Side-chain replacements in a minibinder against a HigA antidote protein

The target is a bacterial addiction module antidote protein of the HigA family.

Target sequence: MNNNRLPNIHPGEILKLDFLEPLNITAYRLSKDIGVTQTRISEILSGKRSITADTALRLSHYFGNTAQFWLNLQTQYDLRQALEENSEVYNQISKFLSDDVA

Starting minibinder sequence: SEEEQRRIKEIFEVMQKIIKVLDEISPNDTKEQRKDTKARLEKLAAELKEKIAKPKNPKHGQDFYIYVLIQIEQQ

The two are predicted to dock like this:
């Protein structure tokens, strides 16, 4: 659990700071060019909305990377968020193949 | 500024190299392939760290760098 102190990075932050800003692309231009509403783009960039498979595919075609790149960012965010909020719930689940003897 | 834009572009270019390596990762990779991938990511992560440590640009590349460190640990 040594990495719990690192910030949990929403994929929208990566999209904003590491794609849109370096390429001088506005949120409006992105929404127009990939066919996603400005509201949905704004919510992704602010961390309020997840990147779905549909959006990941649109971003990958637009930027020339893979949809899997975007989905991996989202998956890591979701897993770390869940652990931060509810780790005790998951830790209480017994392993199916336990060797315990009563 | 023009210097800031140059630094942002340099960060973006290293980031694109890292993304290419990440896209090569497969569950079917051998132990030797994972070891090679880890070494390649470590080298590029060090390059990225050097570029983001410069003054006046604390935001660009930092979140991606943290993501890359996590991916390296998983290899």
């Amino acid at each position: 659990m040594n990495n719990n102190r690192l910030p949990n990075i929403h994929p929208g932050e990566i999209l904003k700071l590491d794609f849109l800003e370096p390429l001088n692309i506005t949120a409006y231009r992105l929404s127009k060019d990939i066919g996603v509403t400005q509201t949905r783009i704004s919510e992704i960039l602010s961390g309020k909305r997840s990147i779905t498979a549909d959006t990941a595919l649109r971003l990958s075609h637009y930027f020339g990377n893979t949809a899997q790149f975007w989905l991996n960012l989202q998956t890591q965010y979701d897993l770390r968020q869940a652990l931060e909020e509810n780790s005790e719930v998951y830790n209480q689940i017994s392993k199916f193949l336990s060797d315990d003897v009563a | 500024s023009e210097e800031e834009q140059r630094r942002i572009k340099e960060i973006f270019e290293v980031m694109q190299k890292i993304i290419k390596v990440l896209d090569e990762i497969s569950p079917n990779d051998t132990k030797e392939q994972r070891k090679d991938t880890k070494a390649r990511l470590e080298k590029l992560a060090a390059e990225l760290k050097e570029k983001i440590a410069k003054p006046k640009n604390p935001k660009h590349g930092q979140d991606f760098y943290i993501y890359v460190l996590i991916q390296i640990e998983q290899q």

All structures and binding changes here are computed predictions, not laboratory measurements.

Consider D63→G + I70→M, both in the binder's third helix. Relative to the starting design, predicted affinity is raised. Binder D63 rests against target I9, close to the like charge of target E13, whereas glycine carries no charge and only grazes this surface. At position 70, isoleucine meets target Q76, and the longer, flexible methionine also reaches L6 and R80. Relief of repulsion and wider packing may both help, though their shares cannot be separated. This becomes the working design.

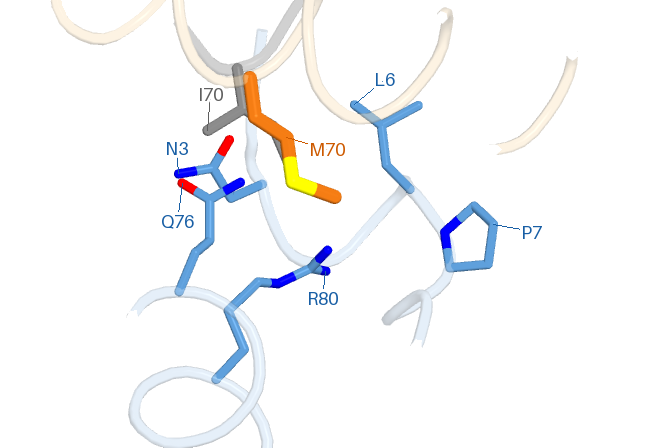
Close-up of I70→M, with the old side chain gray, the new one orange, and target N3, L6, P7, Q76 and R80 blue. Dashes in these pictures mark polar contacts in a single prediction; a bond that most other predictions lack is treated as absent in the text.

Predicted affinity after G63→F + E73→T stands below that of the working design. The new ring lies against target I9, E13 and L17, but binder H60 loses its hydrogen bond to target E21. Further along the third helix, E73 packs against target M1 and hydrogen bonds to its backbone, while the shorter threonine only brushes target N3. The added packing apparently fails to offset the losses, and neither replacement is kept.

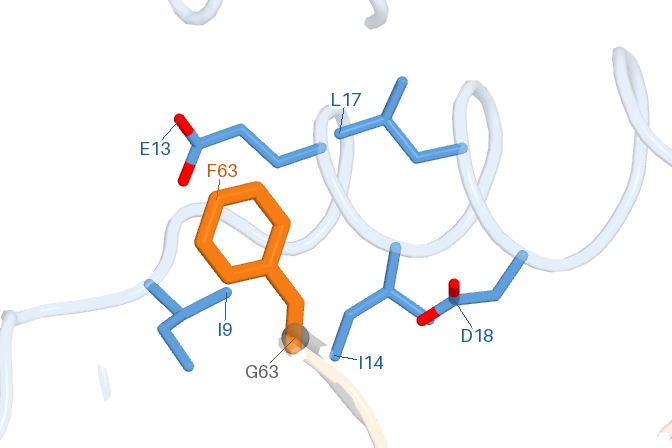
G63→F beside target I9, E13, I14, L17 and D18.

The I19→F + G63→H variant is predicted to bind the target far worse. In the first helix, binder position 19 touches target F69 with either side chain. Histidine at 63 reaches target L17 and makes a backbone hydrogen bond to D18, but binder H60 loses both its packing and its hydrogen bond with target E21. As with phenylalanine, bulk at 63 may disturb the neighboring loop, although the larger residue at 19 could also be costly. The working design stays as it is.

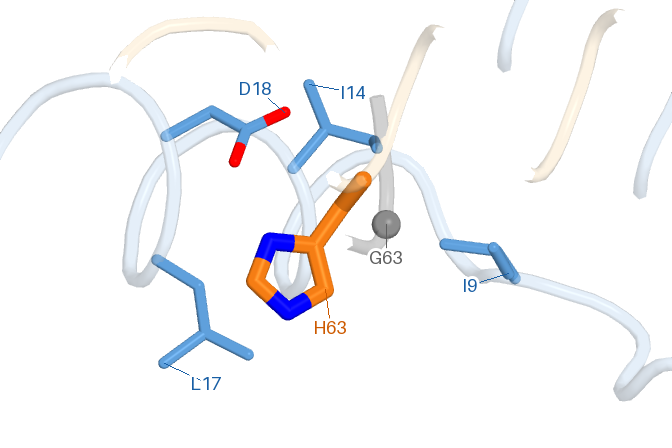
G63→H with target I9, I14, L17 and D18.

What F64→M does to predicted binding is essentially nothing. Binder F64, early in the third helix, packs against target D18 and F69, and its backbone hydrogen bonds to D18. Methionine preserves these contacts and adds target I14, while the bond from binder H60 to target E21 is lost. A large, flexible nonpolar side chain thus seems able to stand in for the ring. With no gain, F64 stays.

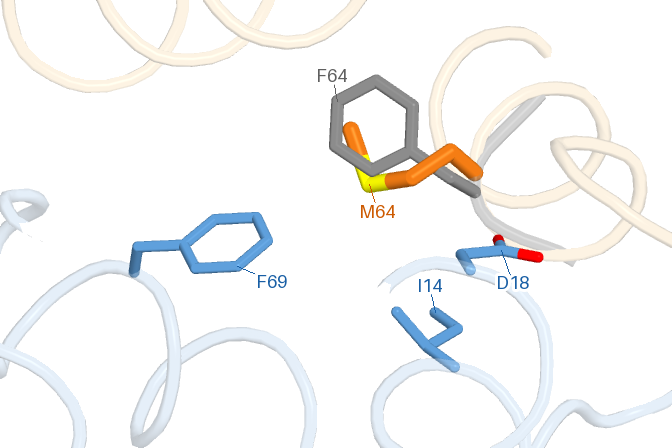
F64→M among target I14, D18 and F69.

In this model, K59→Q + F64→P appears to leave the binder far worse at binding the target. Glutamine in the loop still touches target L17 but cannot form the lysine's salt bridge with E21. Proline at 64 meets target I14 and D18, yet loses F69 and lacks the amide hydrogen needed for the backbone bond to D18. The first helix is affected too: binder M15 trades target F19 for F69, binder F12 leaves target L23, and binder D23 loses its hydrogen bond to target T66. Either replacement could contribute, and both are dropped.

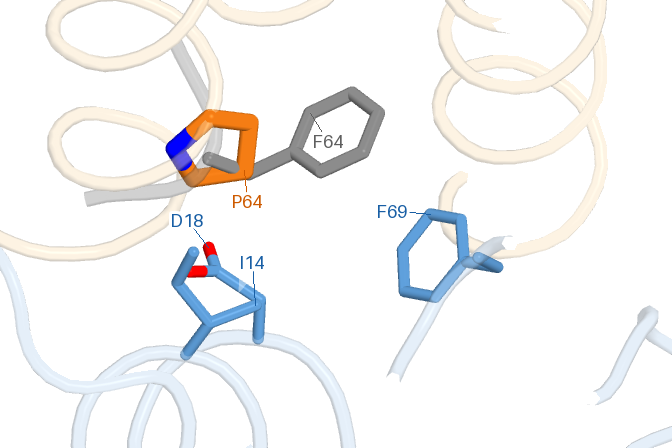
F64→P shown with target I14, D18 and F69.

Consider I19→F + P58→K. Relative to the working design, predicted affinity is sharply lowered. Loop position 58 has no lasting target contact with either residue. The phenylalanine spreads over target F19, N65 and F69, and binder Y67 gains contacts as well, but binder D23 loses its bond to target T66 and binder H60 stops packing against target E21. The ring may be too bulky for this site, or the loop may need proline's rigidity. The pair is set aside.

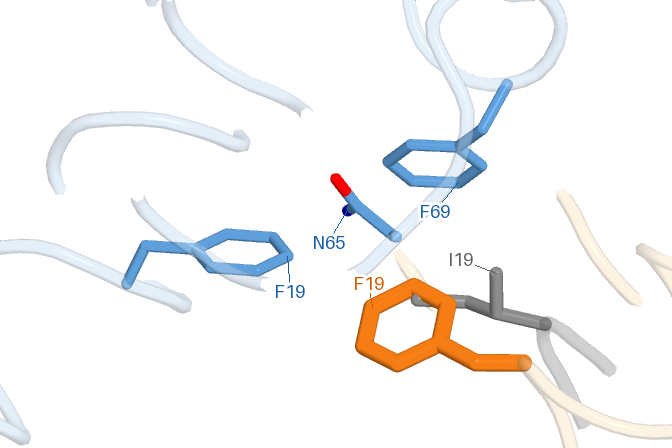
Binder I19→F next to target F19, N65 and F69.

Computed affinity after I66→Q + E73→M stands about level with that of the working design. Binder I66, in the third helix, covers a nonpolar patch of target L6, P7 and I9, of which glutamine retains only I9. Methionine at 73 gives up the hydrogen bond to target M1. Elsewhere, some contacts with target Q76 and R80 lapse, while binder Q16 gains hydrogen bonds to target N65 and the backbone of G64. Gains and losses may roughly cancel, and the working design is unchanged.

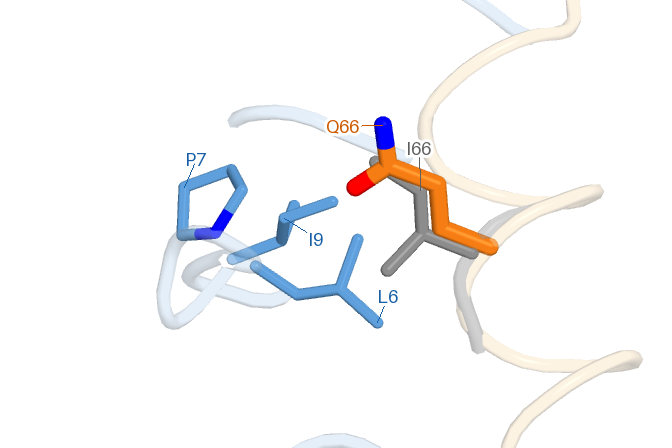
I66→Q at target L6, P7 and I9.

The F64→Y + I66→E variant is expected to bind far worse. The binder cannot be placed on the target with confidence, so there are no new contacts to interpret. The replacements add a hydroxyl to the ring that meets target F69 and a charge where isoleucine covers target L6, P7 and I9. Burying polar groups without partners is generally costly, but that explanation is only a guess here. Neither is carried forward.

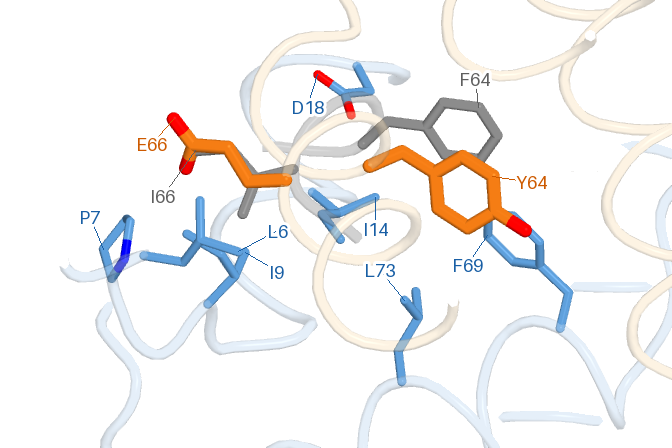
F64→Y + I66→E with target L6, P7, I9, I14, D18, F69 and L73.

What F64→S does to modelled binding is reduce it greatly. Serine keeps the backbone hydrogen bond to target D18 and even adds another bond to that residue, but the ring's packing against target D18 and F69 disappears. Since methionine is tolerated here and serine is not, the likely requirement is nonpolar bulk, for which an extra hydrogen bond is a poor substitute. F64 is retained.

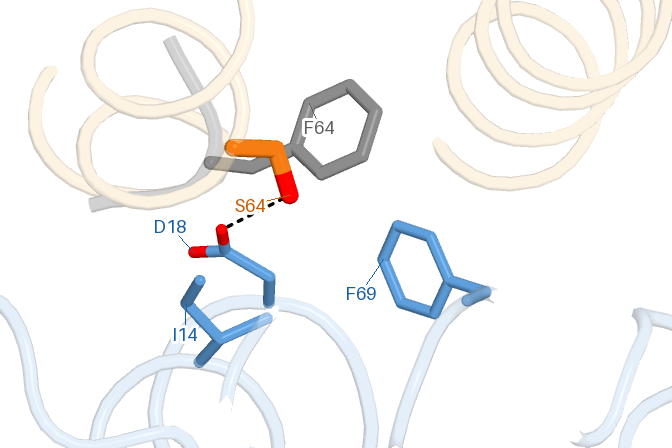
F64→S near target I14, D18 and F69.

In this model, Y67→T appears to leave the binder worse at binding the target. From the middle of the third helix, tyrosine spans target L73 and Q76. Threonine reaches only L73, and binder Q74 also loses its hydrogen bond to target Q76. The short, branched side chain probably covers too little of the target helix, and it is also a modest helix former. The working design keeps Y67.

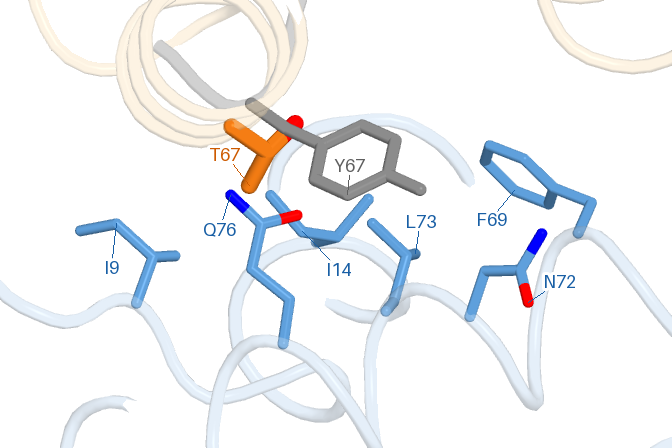
Y67→T facing target residues that include F69, N72, L73 and Q76.

Consider D23→V + Y67→F. Predicted affinity is lowered by a wide margin. Binder D23, in the first helix, packs against and hydrogen bonds to target T66, while valine has no side-chain acceptor and scarcely reaches it. Phenylalanine at 67 keeps target L73 and Q76 and adds N72, though binder M70 slips off Q76 and binder H60 loses its bond to target E21. The missing T66 bond is a plausible cause, but removal of the tyrosine hydroxyl may matter too. Both replacements are discarded.

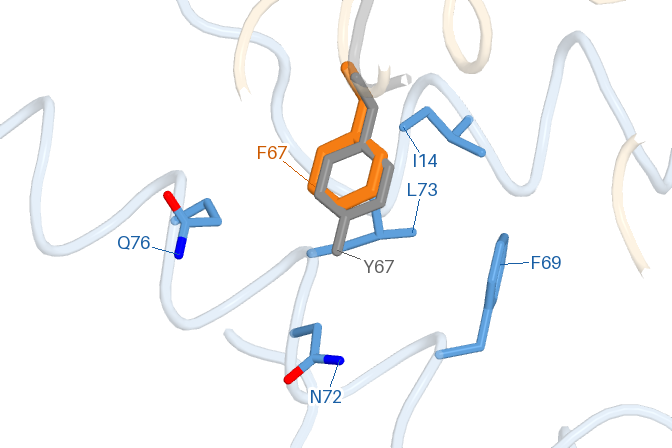
Y67→F with target I14, F69, N72, L73 and Q76.

Predicted affinity after Q16→N + R34→K stands above that of the working design. Both replacements are conservative. Binder Q16, in the first helix, only skims target F63, G64 and N65, and the shorter asparagine has no persistent contact. Position 34, in the second helix, has none before or after. Binder H60 moves from target E21 to D18, but the contacts do not explain the gain. Both replacements enter the working design.

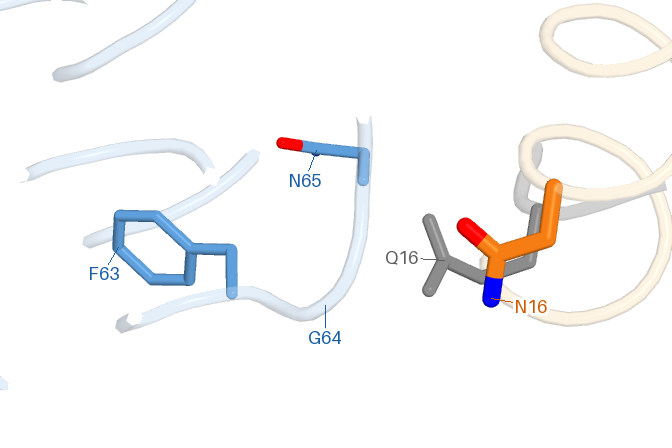
Q16→N near target F63, G64 and N65.

The D23→V + I66→Y variant is predicted to bind far worse. Valine again forfeits the hydrogen bond and packing with target T66. Tyrosine at 66, though larger than isoleucine, touches only target L6 and leaves P7 and I9, which suggests that a flat ring fits this patch poorly. Binder H60 also loses target D18. With both helices giving up contacts, the drop cannot be assigned to one replacement, and neither is kept.

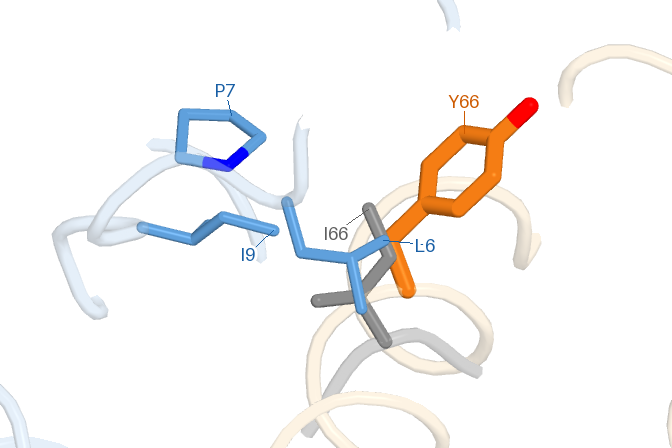
I66→Y beside target L6, P7 and I9.

What L69→G does to predicted binding is reduce it. Binder L69 lies against M1 at the target's amino terminus, and glycine has no side chain with which to hold that contact. Glycine in mid-helix also tends to loosen the backbone, so the cost may combine lost packing with a less stable third helix. Leucine stays.

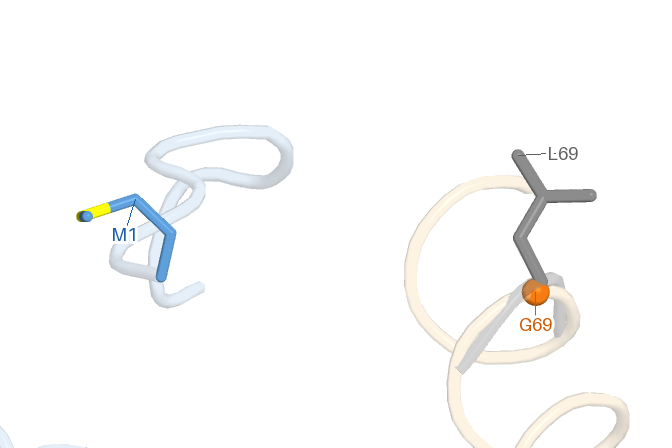
L69→G alongside target M1.

In this model, L69→K + Q71→T appears to leave the binder worse at binding the target. Lysine loses target M1 and only grazes L6, while binder position 71 has marginal contact with target Q76 either way. Lysine suits helices well, so this design and the glycine one together hint that leucine's nonpolar contact matters, although threonine may impose its own cost on the helix. The pair is not adopted.

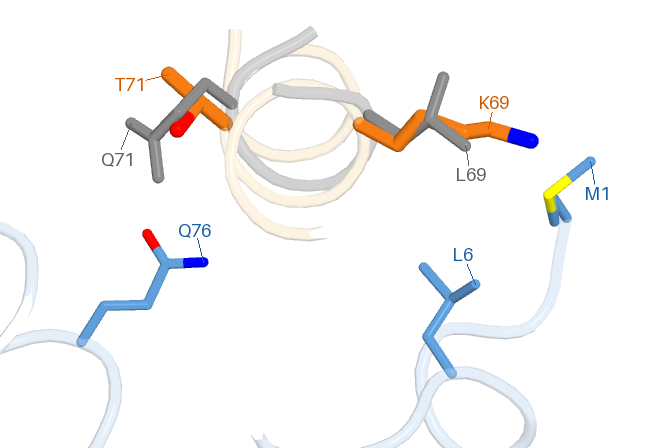
L69→K + Q71→T with target M1, L6 and Q76.

Consider G61→F, in the loop leading into the third helix. Relative to the working design, predicted affinity is raised. Glycine offers only a backbone hydrogen bond to target D18. Phenylalanine preserves it and lays a ring against target D18 and P22. Neighboring binder H60 moves off D18 to pack against target L17 and E21, regaining its hydrogen bond to E21. The benefit probably comes from covering more of this target helix while keeping the backbone bond. F61 joins the working design.

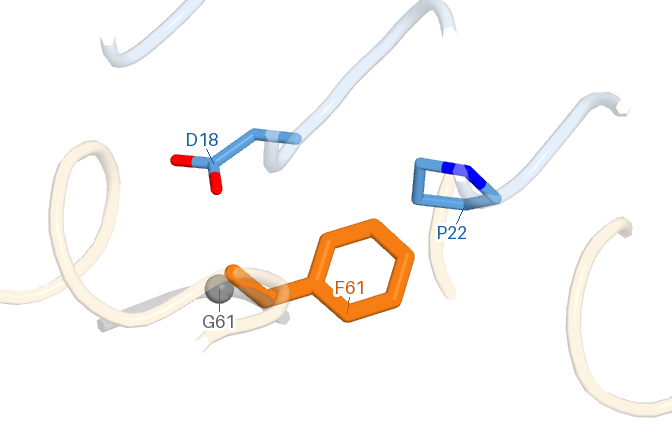
G61→F with target D18 and P22.

Computed affinity after N16→V + D23→P stands below that of the working design. Binder position 16 makes no sustained target contact with either residue. Proline at 23 loses the packing and hydrogen bond with target T66, as valine does, and may also distort the first helix. This again points toward a role for the aspartate, without isolating it. Both replacements are left out.

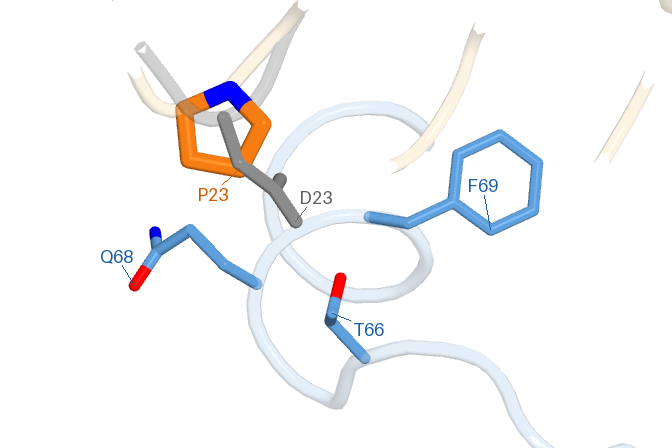
D23→P near target T66, Q68 and F69.

The K34→R + G63→D variant is expected to bind far worse. Both replacements restore starting residues. Position 34 still has no stable target contact. Binder G63 by now makes a backbone hydrogen bond to target D18, whereas aspartate hardly touches that residue. The binder shifts on the target, with binder I66 losing target P7 and binder M70 losing target Q76 and R80. A negative charge near the target's acidic E13 and D18 is the likelier cause, though an indirect effect of arginine cannot be excluded. Neither replacement is kept.

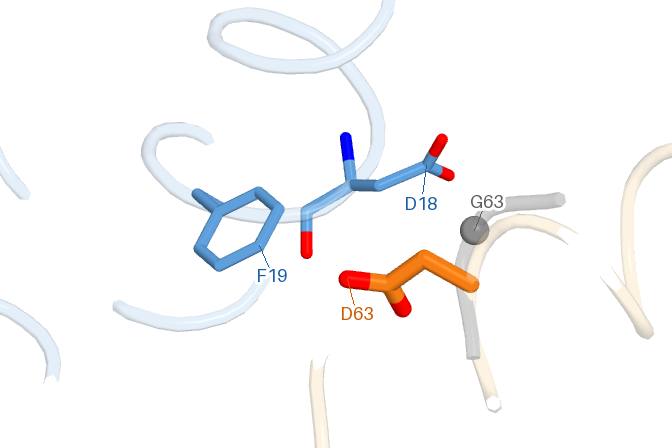
G63→D with target D18 and F19, the old binder laid onto the new pose.

The best design overall carries Q16→N + R34→K + G61→F + D63→G + I70→M. It is predicted to bind far better than the starting design, and its interface is modelled with confidence.

Final minibinder sequence: SEEEQRRIKEIFEVMNKIIKVLDEISPNDTKEQKKDTKARLEKLAAELKEKIAKPKNPKHFQGFYIYVLMQIEQQ

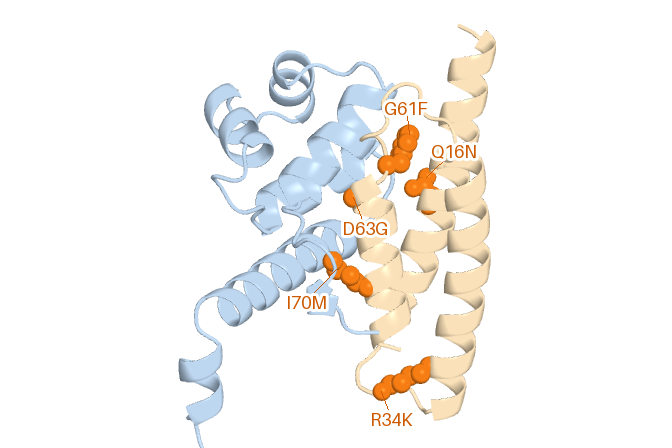
The whole final complex, with the target pale blue, the binder pale orange, and side chains that differ from the start as orange spheres.

The predictions favor a binder whose loop and third helix gather around target D18, with backbone hydrogen bonds from binder positions 61, 63 and 64. Phenylalanine at 61 adds packing against target P22, and binder H60 engages target L17 and E21. Position 63 does best as glycine: designs with acidic or bulky residues there fare worse, though always alongside another replacement. Position 64 needs a large nonpolar side chain that reaches target F69, either phenylalanine or methionine. Serine there is strongly disfavored, as are the paired designs containing proline or tyrosine.

Along the rest of the third helix, the predictions favor a large ring at 67 over target L73 and Q76, leucine at 69 against target M1, and the reach of methionine at 70 toward target L6 and R80. Isoleucine at 66 suits target L6, P7 and I9. Glutamine is tolerated there in one pairing, while designs with glutamate or tyrosine fall far behind. Binder Q71, E73 and Q74 supply hydrogen bonds to target Q76 and the backbone of M1.

On the first helix, the favored arrangement has nonpolar F12, M15 and I19 over the surface around target F19 and F69, with binder D23 hydrogen bonded to target T66. Paired replacements argue against enlarging 19 to phenylalanine or exchanging D23 for valine or proline. Across the interface, the predictions favor added bulk where it preserves the existing hydrogen bonds and nonpolar packing.